The starting design was a 64-residue minibinder with two helices laid against its target, a THAP4-like heme-binding beta-barrel domain.

Target sequence: MNPICGDWRLQMKTPIGTIEADYHFEEHDGVVTGTANGAGEAVALTDLVTGDTPDGQHAAWRQQITRPLRLNLEYDVSITGDTLTGESRAGRLPRTRVTGRRITA

Starting binder: DDDDEDERIERAYNAAIALYHRLKTRIERRARREGSEESERRAKELLNRIAYDLYSAVASAFEN

This is the structural model for those sequences.
């Protein structure tokens, strides 16, 4: 099972504020897919790629949100155990730091 | 031209940052005045939603 699979709570640390969203990843037939759930909208992730790293895994994906307007987001993250770190980019704004923790139930 | 658009993006981003922090100050003060863990939790949830909408609105206004 790909280490990214499961549920995660991500925080984007922007100067406008910290933005939280929940992510779910699954693997079926060797293919990882994901969804993002935040601000009352659930969206499928696109262009999701993963790769092994010495101490965990790297992942990158895109997503399009539609509220308040259509916007493309890009994510590039590293996963080690139950911790996720990386960056996100929204349009032409500066990249923002992303941190995340696995949600255990 | 390109320089003017970059300046417009920067001004919009900075204005959004300022607005968010003015709202944050007022919302947090109100939550503390009510003095319950519930009011503080609701204030955090509200600020998260505001940050999401404001950040995404600014980003989308200059995309495409």
């Amino acid at each position: 099972m790909n280490p990214i699979c499961g549920d995660w709570r991500l925080q984007m640390k922007t100067p406008i504020g910290t933005i939280e969203a929940d992510y779910h990843f699954e693997e079926h037939d060797g293919v990882v897919t994901g969804t993002a759930n935040g601000a009352g909208e659930a969206v499928a992730l696109t262009d999701l790629v993963t790769g092994d790293t010495p101490d965990g895994q790297h992942a990158a994906w895109r997503q399009q949100i539609t509220r308040p307007l259509r916007l493309n987001l890009e994510y590039d993250v590293s996963i080690t155990g139950d911790t996720l770190t990386g960056e996100s980019r929204a349009g032409r704004l500066p990249r923002t730091r992303v941190t995340g923790r696995r949600i255990t139930a | 031209d390109d320089d003017d658009e970059d300046e417009r993006i920067e001004r919009a981003y900075n204005a959004a940052i300022a607005l968010y922090h003015r709202l944050k100050t007022r919302i947090e003060r109100r939550a503390r005045r009510e003095g319950s863990e519930e009011s503080e939790r609701r204030a955090k949830e509200l600020l998260n939603r505001i940050a999401y909408d404001l950040y995404s609105a600014v980003a989308s206004a200059f995309e495409n």

The binder's first helix covered target P15 and I16 and reached R92, where binder D6 made a salt bridge. On the second helix, Y55 lay among target T14, I16, I19, A90, L93 and T96, and later residues met target P68, L69 and L71. All structures and outcomes here come from computed predictions of the interface, not from measurement. Every edit was to the binder, and the starting design served as the current lead until displaced.

## Trial 1: Both helices

With E5Q+N48L+V58F, predicted binding weakened sharply. Binder E5 and N48 had only grazed target R92 and T18, while V58 rested on target L93. The variant could not be placed reliably, so its contacts were unknown. Phenylalanine may have been too bulky at 58, but no edit was tested alone.

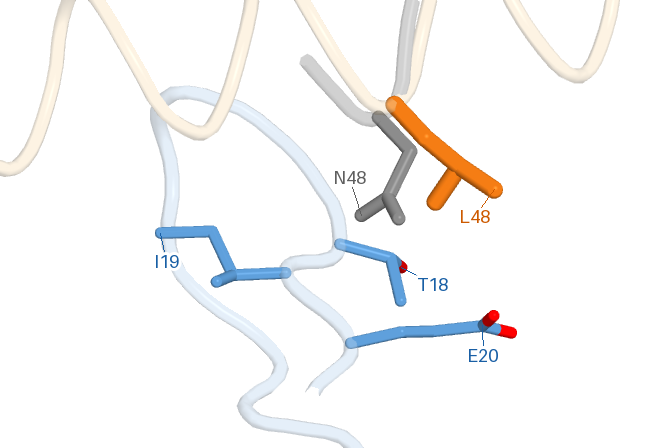
N48L beside target T18, I19 and E20, with the old side chain gray, the new one orange and target residues blue, as in all the close-ups. Each close-up shows one of several predicted models, with close polar atoms joined by dashes; only those that persist from model to model count as bonds in the text.

## Trial 2: Positions 52 and 58

The Y52S+V58A variant was predicted to bind less strongly than the current lead. On the second helix, Y52 had covered target I19 and A39, but serine scarcely reached I19, and alanine at 58 only brushed target L93. Binder E63 also lost its hydrogen bond to target N72. The smaller side chains probably buried too little hydrophobic surface.

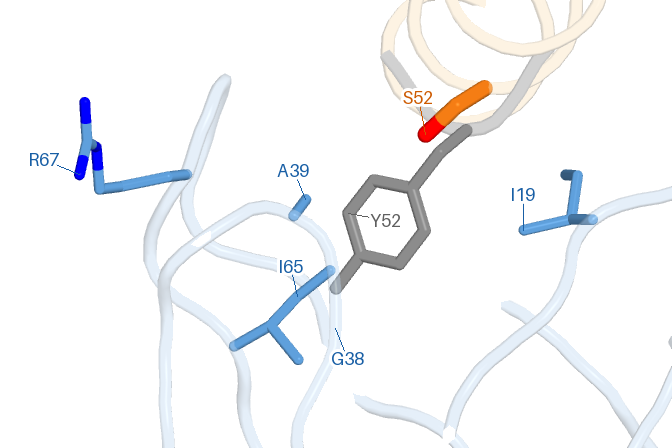
Y52S with target I19, A39 and I65.

## Trial 3: Second helix and tail

D53S+A59P+E63A hurt modelled binding badly, leaving no trustworthy pose. Binder D53 had made no steady contact, but A59 had nestled against target L71, A90 and L93, and E63 had bonded to target N72. Proline lacks the amide hydrogen a helix needs, making A59P a plausible culprit.

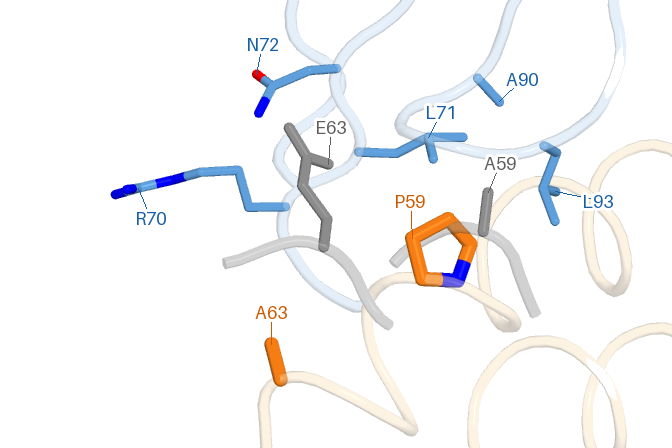
A59P and E63A near target L71, N72, A90 and L93.

## Trial 4: Positions 59 and 63

Frankly, A59R+E63Y looked like a long step backward in the prediction. No convincing pose emerged. Arginine put a long, charged chain where alanine had met the target's nonpolar L71, A90 and L93, a likely mismatch, although the tail's glutamate was lost at the same time.

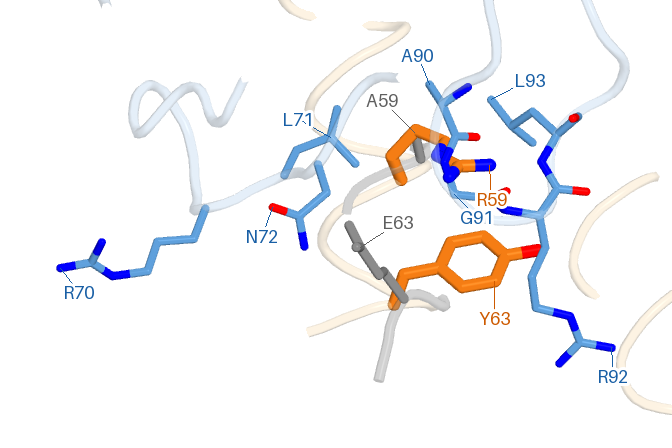
A59R and E63Y laid onto the earlier design's pose, near target L71, N72, A90 and L93.

## Trial 5: Positions 13, 53 and 57

Predicted binding under Y13F+D53P+A57V was severely impaired, and the placement was too uncertain to read. Binder Y13 had touched target P15, I16, L93 and P94, whereas D53 and A57 were peripheral. A proline in the middle of the second helix could have distorted it, though the other edits may have contributed.

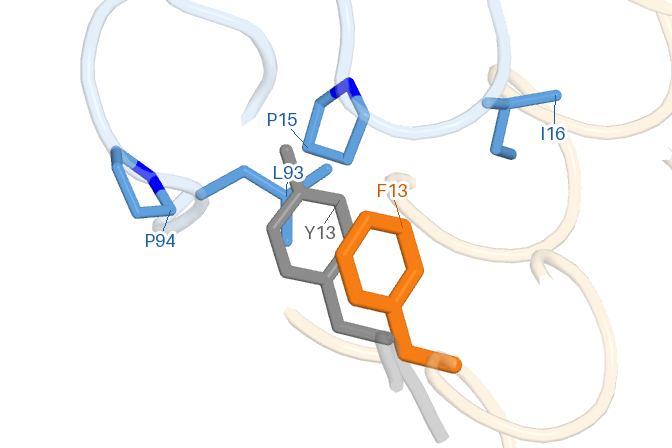
Y13F with target P15, I16, L93 and P94.

## Trial 6: Positions 21, 54 and 59

Predicted affinity for H21M+L54M+A59N fell steeply, again without a dependable pose. Binder H21 had hydrogen-bonded to the backbone of target P15, which methionine's side chain cannot do, and L54 had leaned on target I16. Asparagine at 59 also brought a polar amide to a greasy patch. Any of these could have mattered.

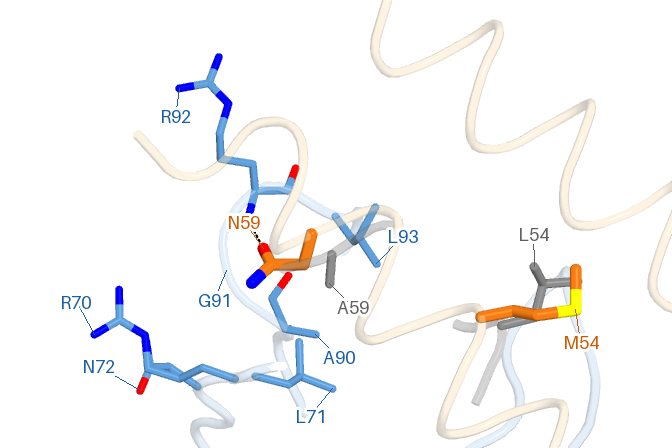
A59N and L54M, with target L71, A90 and L93 among the residues drawn.

## Trial 7: The first helix

When I9V+Y13F was applied, the modelled interaction weakened. Binder I9 had lain against target R92, but valine merely grazed L93. Phenylalanine at 13 kept target I16 and L93 while losing P15 and P94. The polar links from binder D6 and H21 vanished too, suggesting that this modest trimming loosened the whole helix.

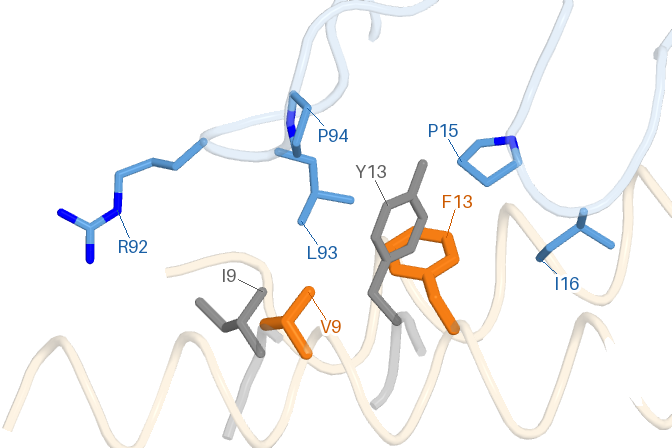
Y13F and I9V with target P15, I16, R92, L93 and P94.

## Trial 8: Positions 6, 9 and 63

The D6I+I9S+E63R variant was expected to bind less tightly than the current lead. Binder D6 and I9 had held target R92 by charge and by packing, and neither replacement made steady contact. Position 63 traded its bond to target N72 for a backbone hydrogen bond with R92, apparently too little compensation.

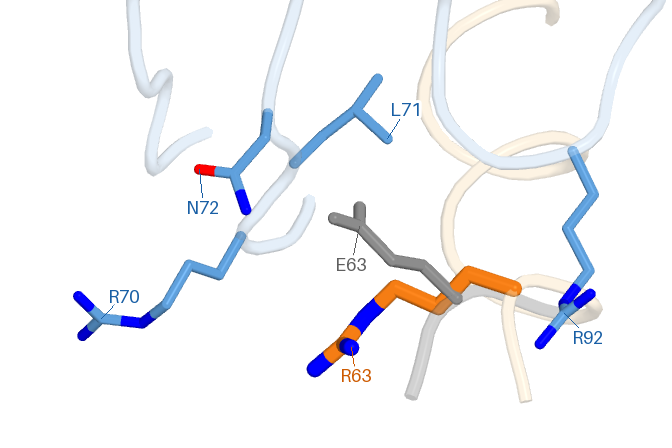
E63R near target N72 and R92.

## Trial 9: Positions 5, 17 and 58

E5T+I17V+V58L hurt predicted binding. Position 5 still just brushed target R92, and valine at 17 kept isoleucine's contacts with target P15 and I16. Leucine at 58, although larger than valine, only skimmed target I16 and L93. Binder I9, H21 and A51 lost contacts while D53 gained target P68, hinting at a shifted, poorer fit.

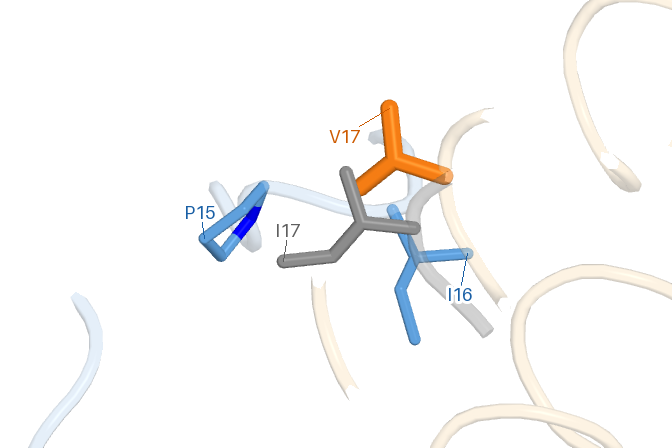
I17V against target P15 and I16.

## Trial 10: Loops and position 52

S36G+Y52L+E63P looked like an improvement in the prediction, and became the current lead. Binder loop position 36 had no steady contact either way. Leucine at 52 kept target I19 and exchanged A39 for P68, retaining nonpolar bulk that serine had lacked.

Proline at 63 gave up target N72 and lay lightly by G91 and R92. Binder F62 now formed a backbone-to-backbone hydrogen bond with target R92 and N64 met target G91, while S60 left target L69 and L71. Proline may have steered the tail into this arrangement, though its share was not isolated.

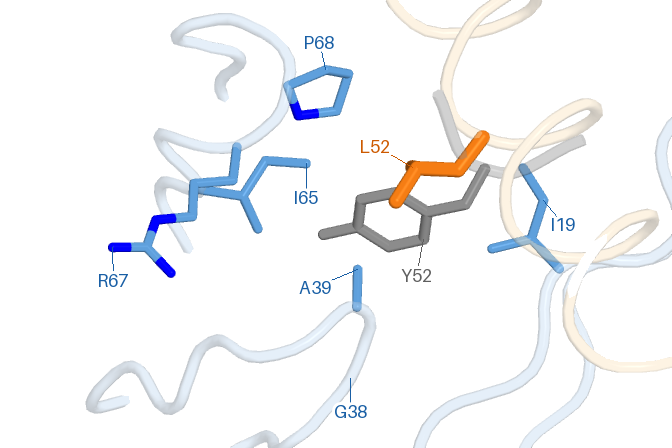
Y52L with target I19, A39 and P68.

## Trial 11: Positions 48 and 53

Predicted binding under N48S+D53I was greatly improved, and both edits were carried forward. Serine kept the hydrogen bond that N48 made in the current lead to the backbone of target E20. Isoleucine, like aspartate, sat on target P68, but a hydrocarbon plausibly suited that ring better than a carboxylate.

Binder I9 gained target L93, and S56 moved from target P68 to L69. The D6 salt bridge and Y13's contact with target P94 disappeared, so neither seemed essential.

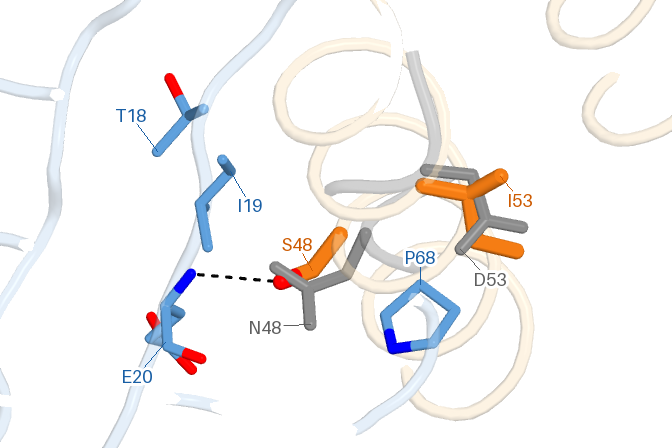
N48S and D53I with target T18, I19, E20 and P68.

## Trial 12: Positions 44 and 59

Predicted affinity for K44A+A59I dropped sharply. Binder K44 had only grazed target E20, and alanine made no steady contact. In the current lead A59 touched just target L93; isoleucine added L71 and A90, yet binder F62 lost its backbone bond and N64 left target G91. The extra bulk may have pried the tail away.

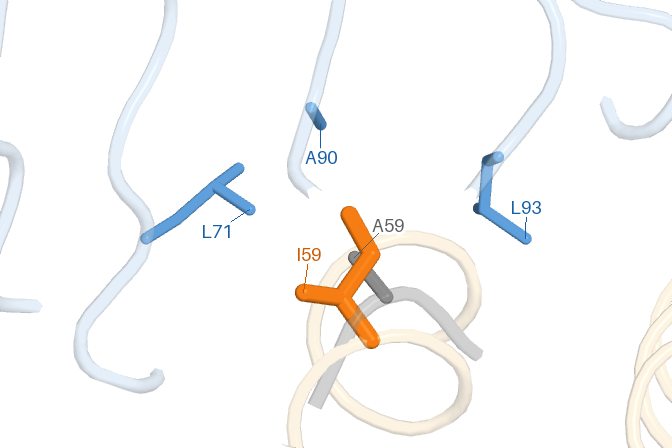
A59I against target L71, A90 and L93.

## Trial 13: Positions 5, 20 and 53

With E5D+Y20I+I53K, modelled binding weakened. Aspartate at 5 kept the salt bridge to target R92 but lost glutamate's packing. Isoleucine at 20 reached target I16 but not G17, which tyrosine had covered, and lysine at 53 brought charge back beside target P68. New contacts from binder A51 and P63 apparently did not make up for these changes.

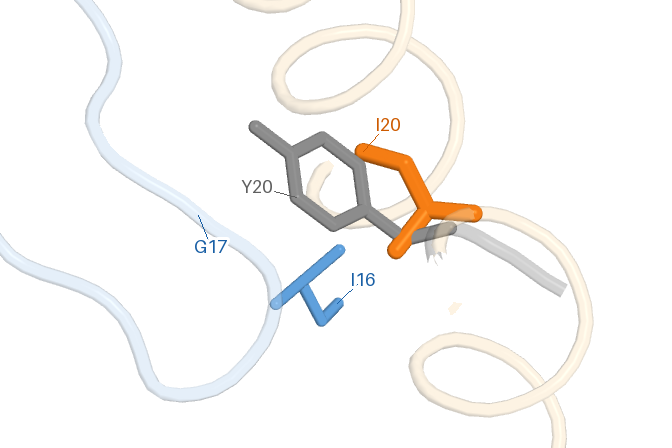
Y20I with target I16 and G17.

## Trial 14: Positions 56, 57 and 64

The S56A+A57R+N64D variant was predicted to bind more strongly than the current lead, and replaced it. Alanine at 56 added target L71 to serine's contact with L69. Arginine at 57 lay against L69, which alanine had hardly reached, presumably using its aliphatic stem. Aspartate at 64 kept target G91 and gained a salt bridge to R89, despite like-charged E74 nearby. Packing and charge may both have helped.

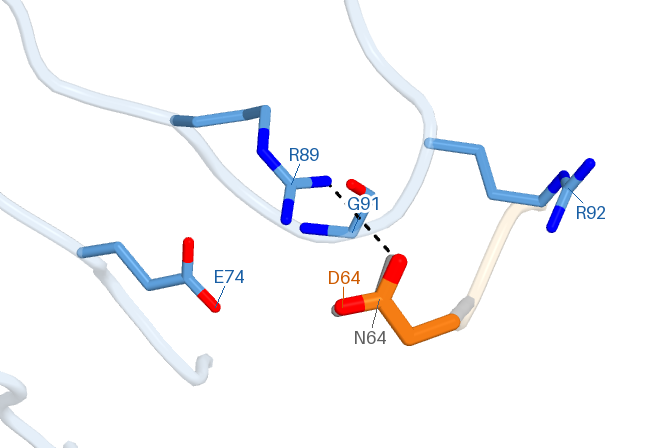
N64D near target E74, R89, G91 and R92.

## Trial 15: Positions 13 and 54

Y13R+L54Q did great harm to predicted binding. Arginine at 13 kept target P15 but lost I16, while glutamine at 54 still met I16, now with a polar side chain. Binder I9 and F62 both lost their packing on target L93. Polar groups probably made a poor cover for this hydrophobic area.

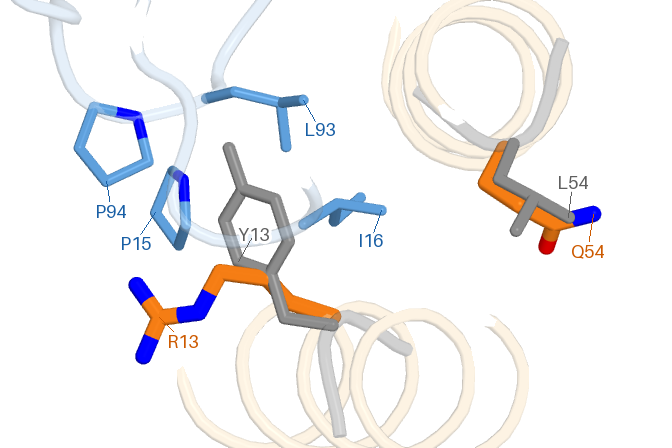
Y13R and L54Q with target P15, I16, L93 and P94.

## Trial 16: Positions 9 and 52

I9F+L52V looked like a major setback in the prediction. Phenylalanine at 9 added target R92 to isoleucine's contact with L93, and valine at 52 still touched target I19. Binder D6 regained its salt bridge and Y13 its wider contacts, but F62 lost both its backbone bond to target R92 and its packing on L93. The new ring may have competed with the tail for that loop.

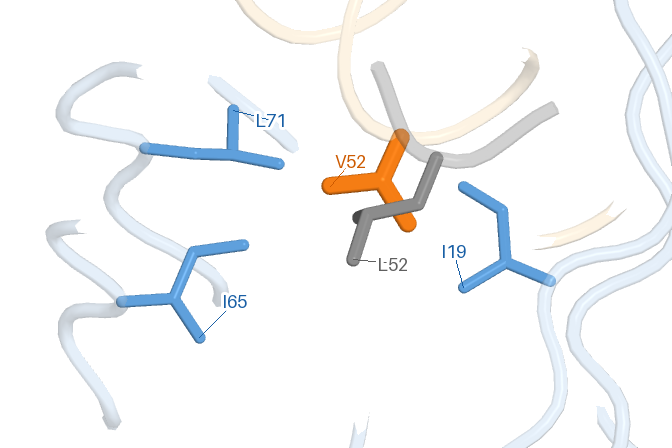
L52V with target I19, I65 and L71.

## What the target wants

The best design came from trial 14 and carried S36G+N48S+Y52L+D53I+S56A+A57R+E63P+N64D. Its modelled interface was confident, and its predicted binding was far better than the start's.

Final binder: DDDDEDERIERAYNAAIALYHRLKTRIERRARREGGEESERRAKELLSRIALILYARVASAFPD

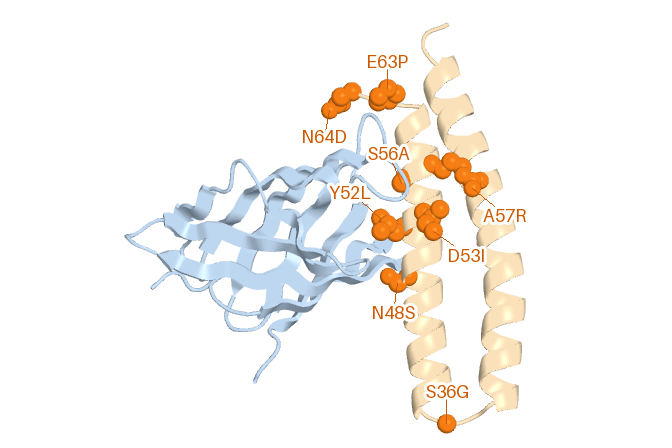
The final complex, with the target pale blue, the binder pale orange and side chains that differ from the start as orange spheres.

The predictions favored a hydrophobic centre, with binder Y13, A16, I17, Y20 and L54 around target I16, and I9, V58 and F62 on target L93. Binder Y55 had the broadest contacts, though it was never varied. Leucine at 52 suited target I19, isoleucine at 53 suited P68, and A56 and R57 covered L69. At the rim, the favored design paired binder E5 with target R92 and D64 with target R89, bonded S48 to the backbone of target E20, and held its P63-containing tail to the backbone of target R92.

Since edits always came in groups, the cautions are inferences. The predictions favored keeping alanine at 59, where every replacement tried belonged to a much poorer variant. They disfavored proline inside the second helix, polar groups around target I16, shrinking positions 9, 20 and 52, and added bulk that displaced the tail, even when it brought new contacts.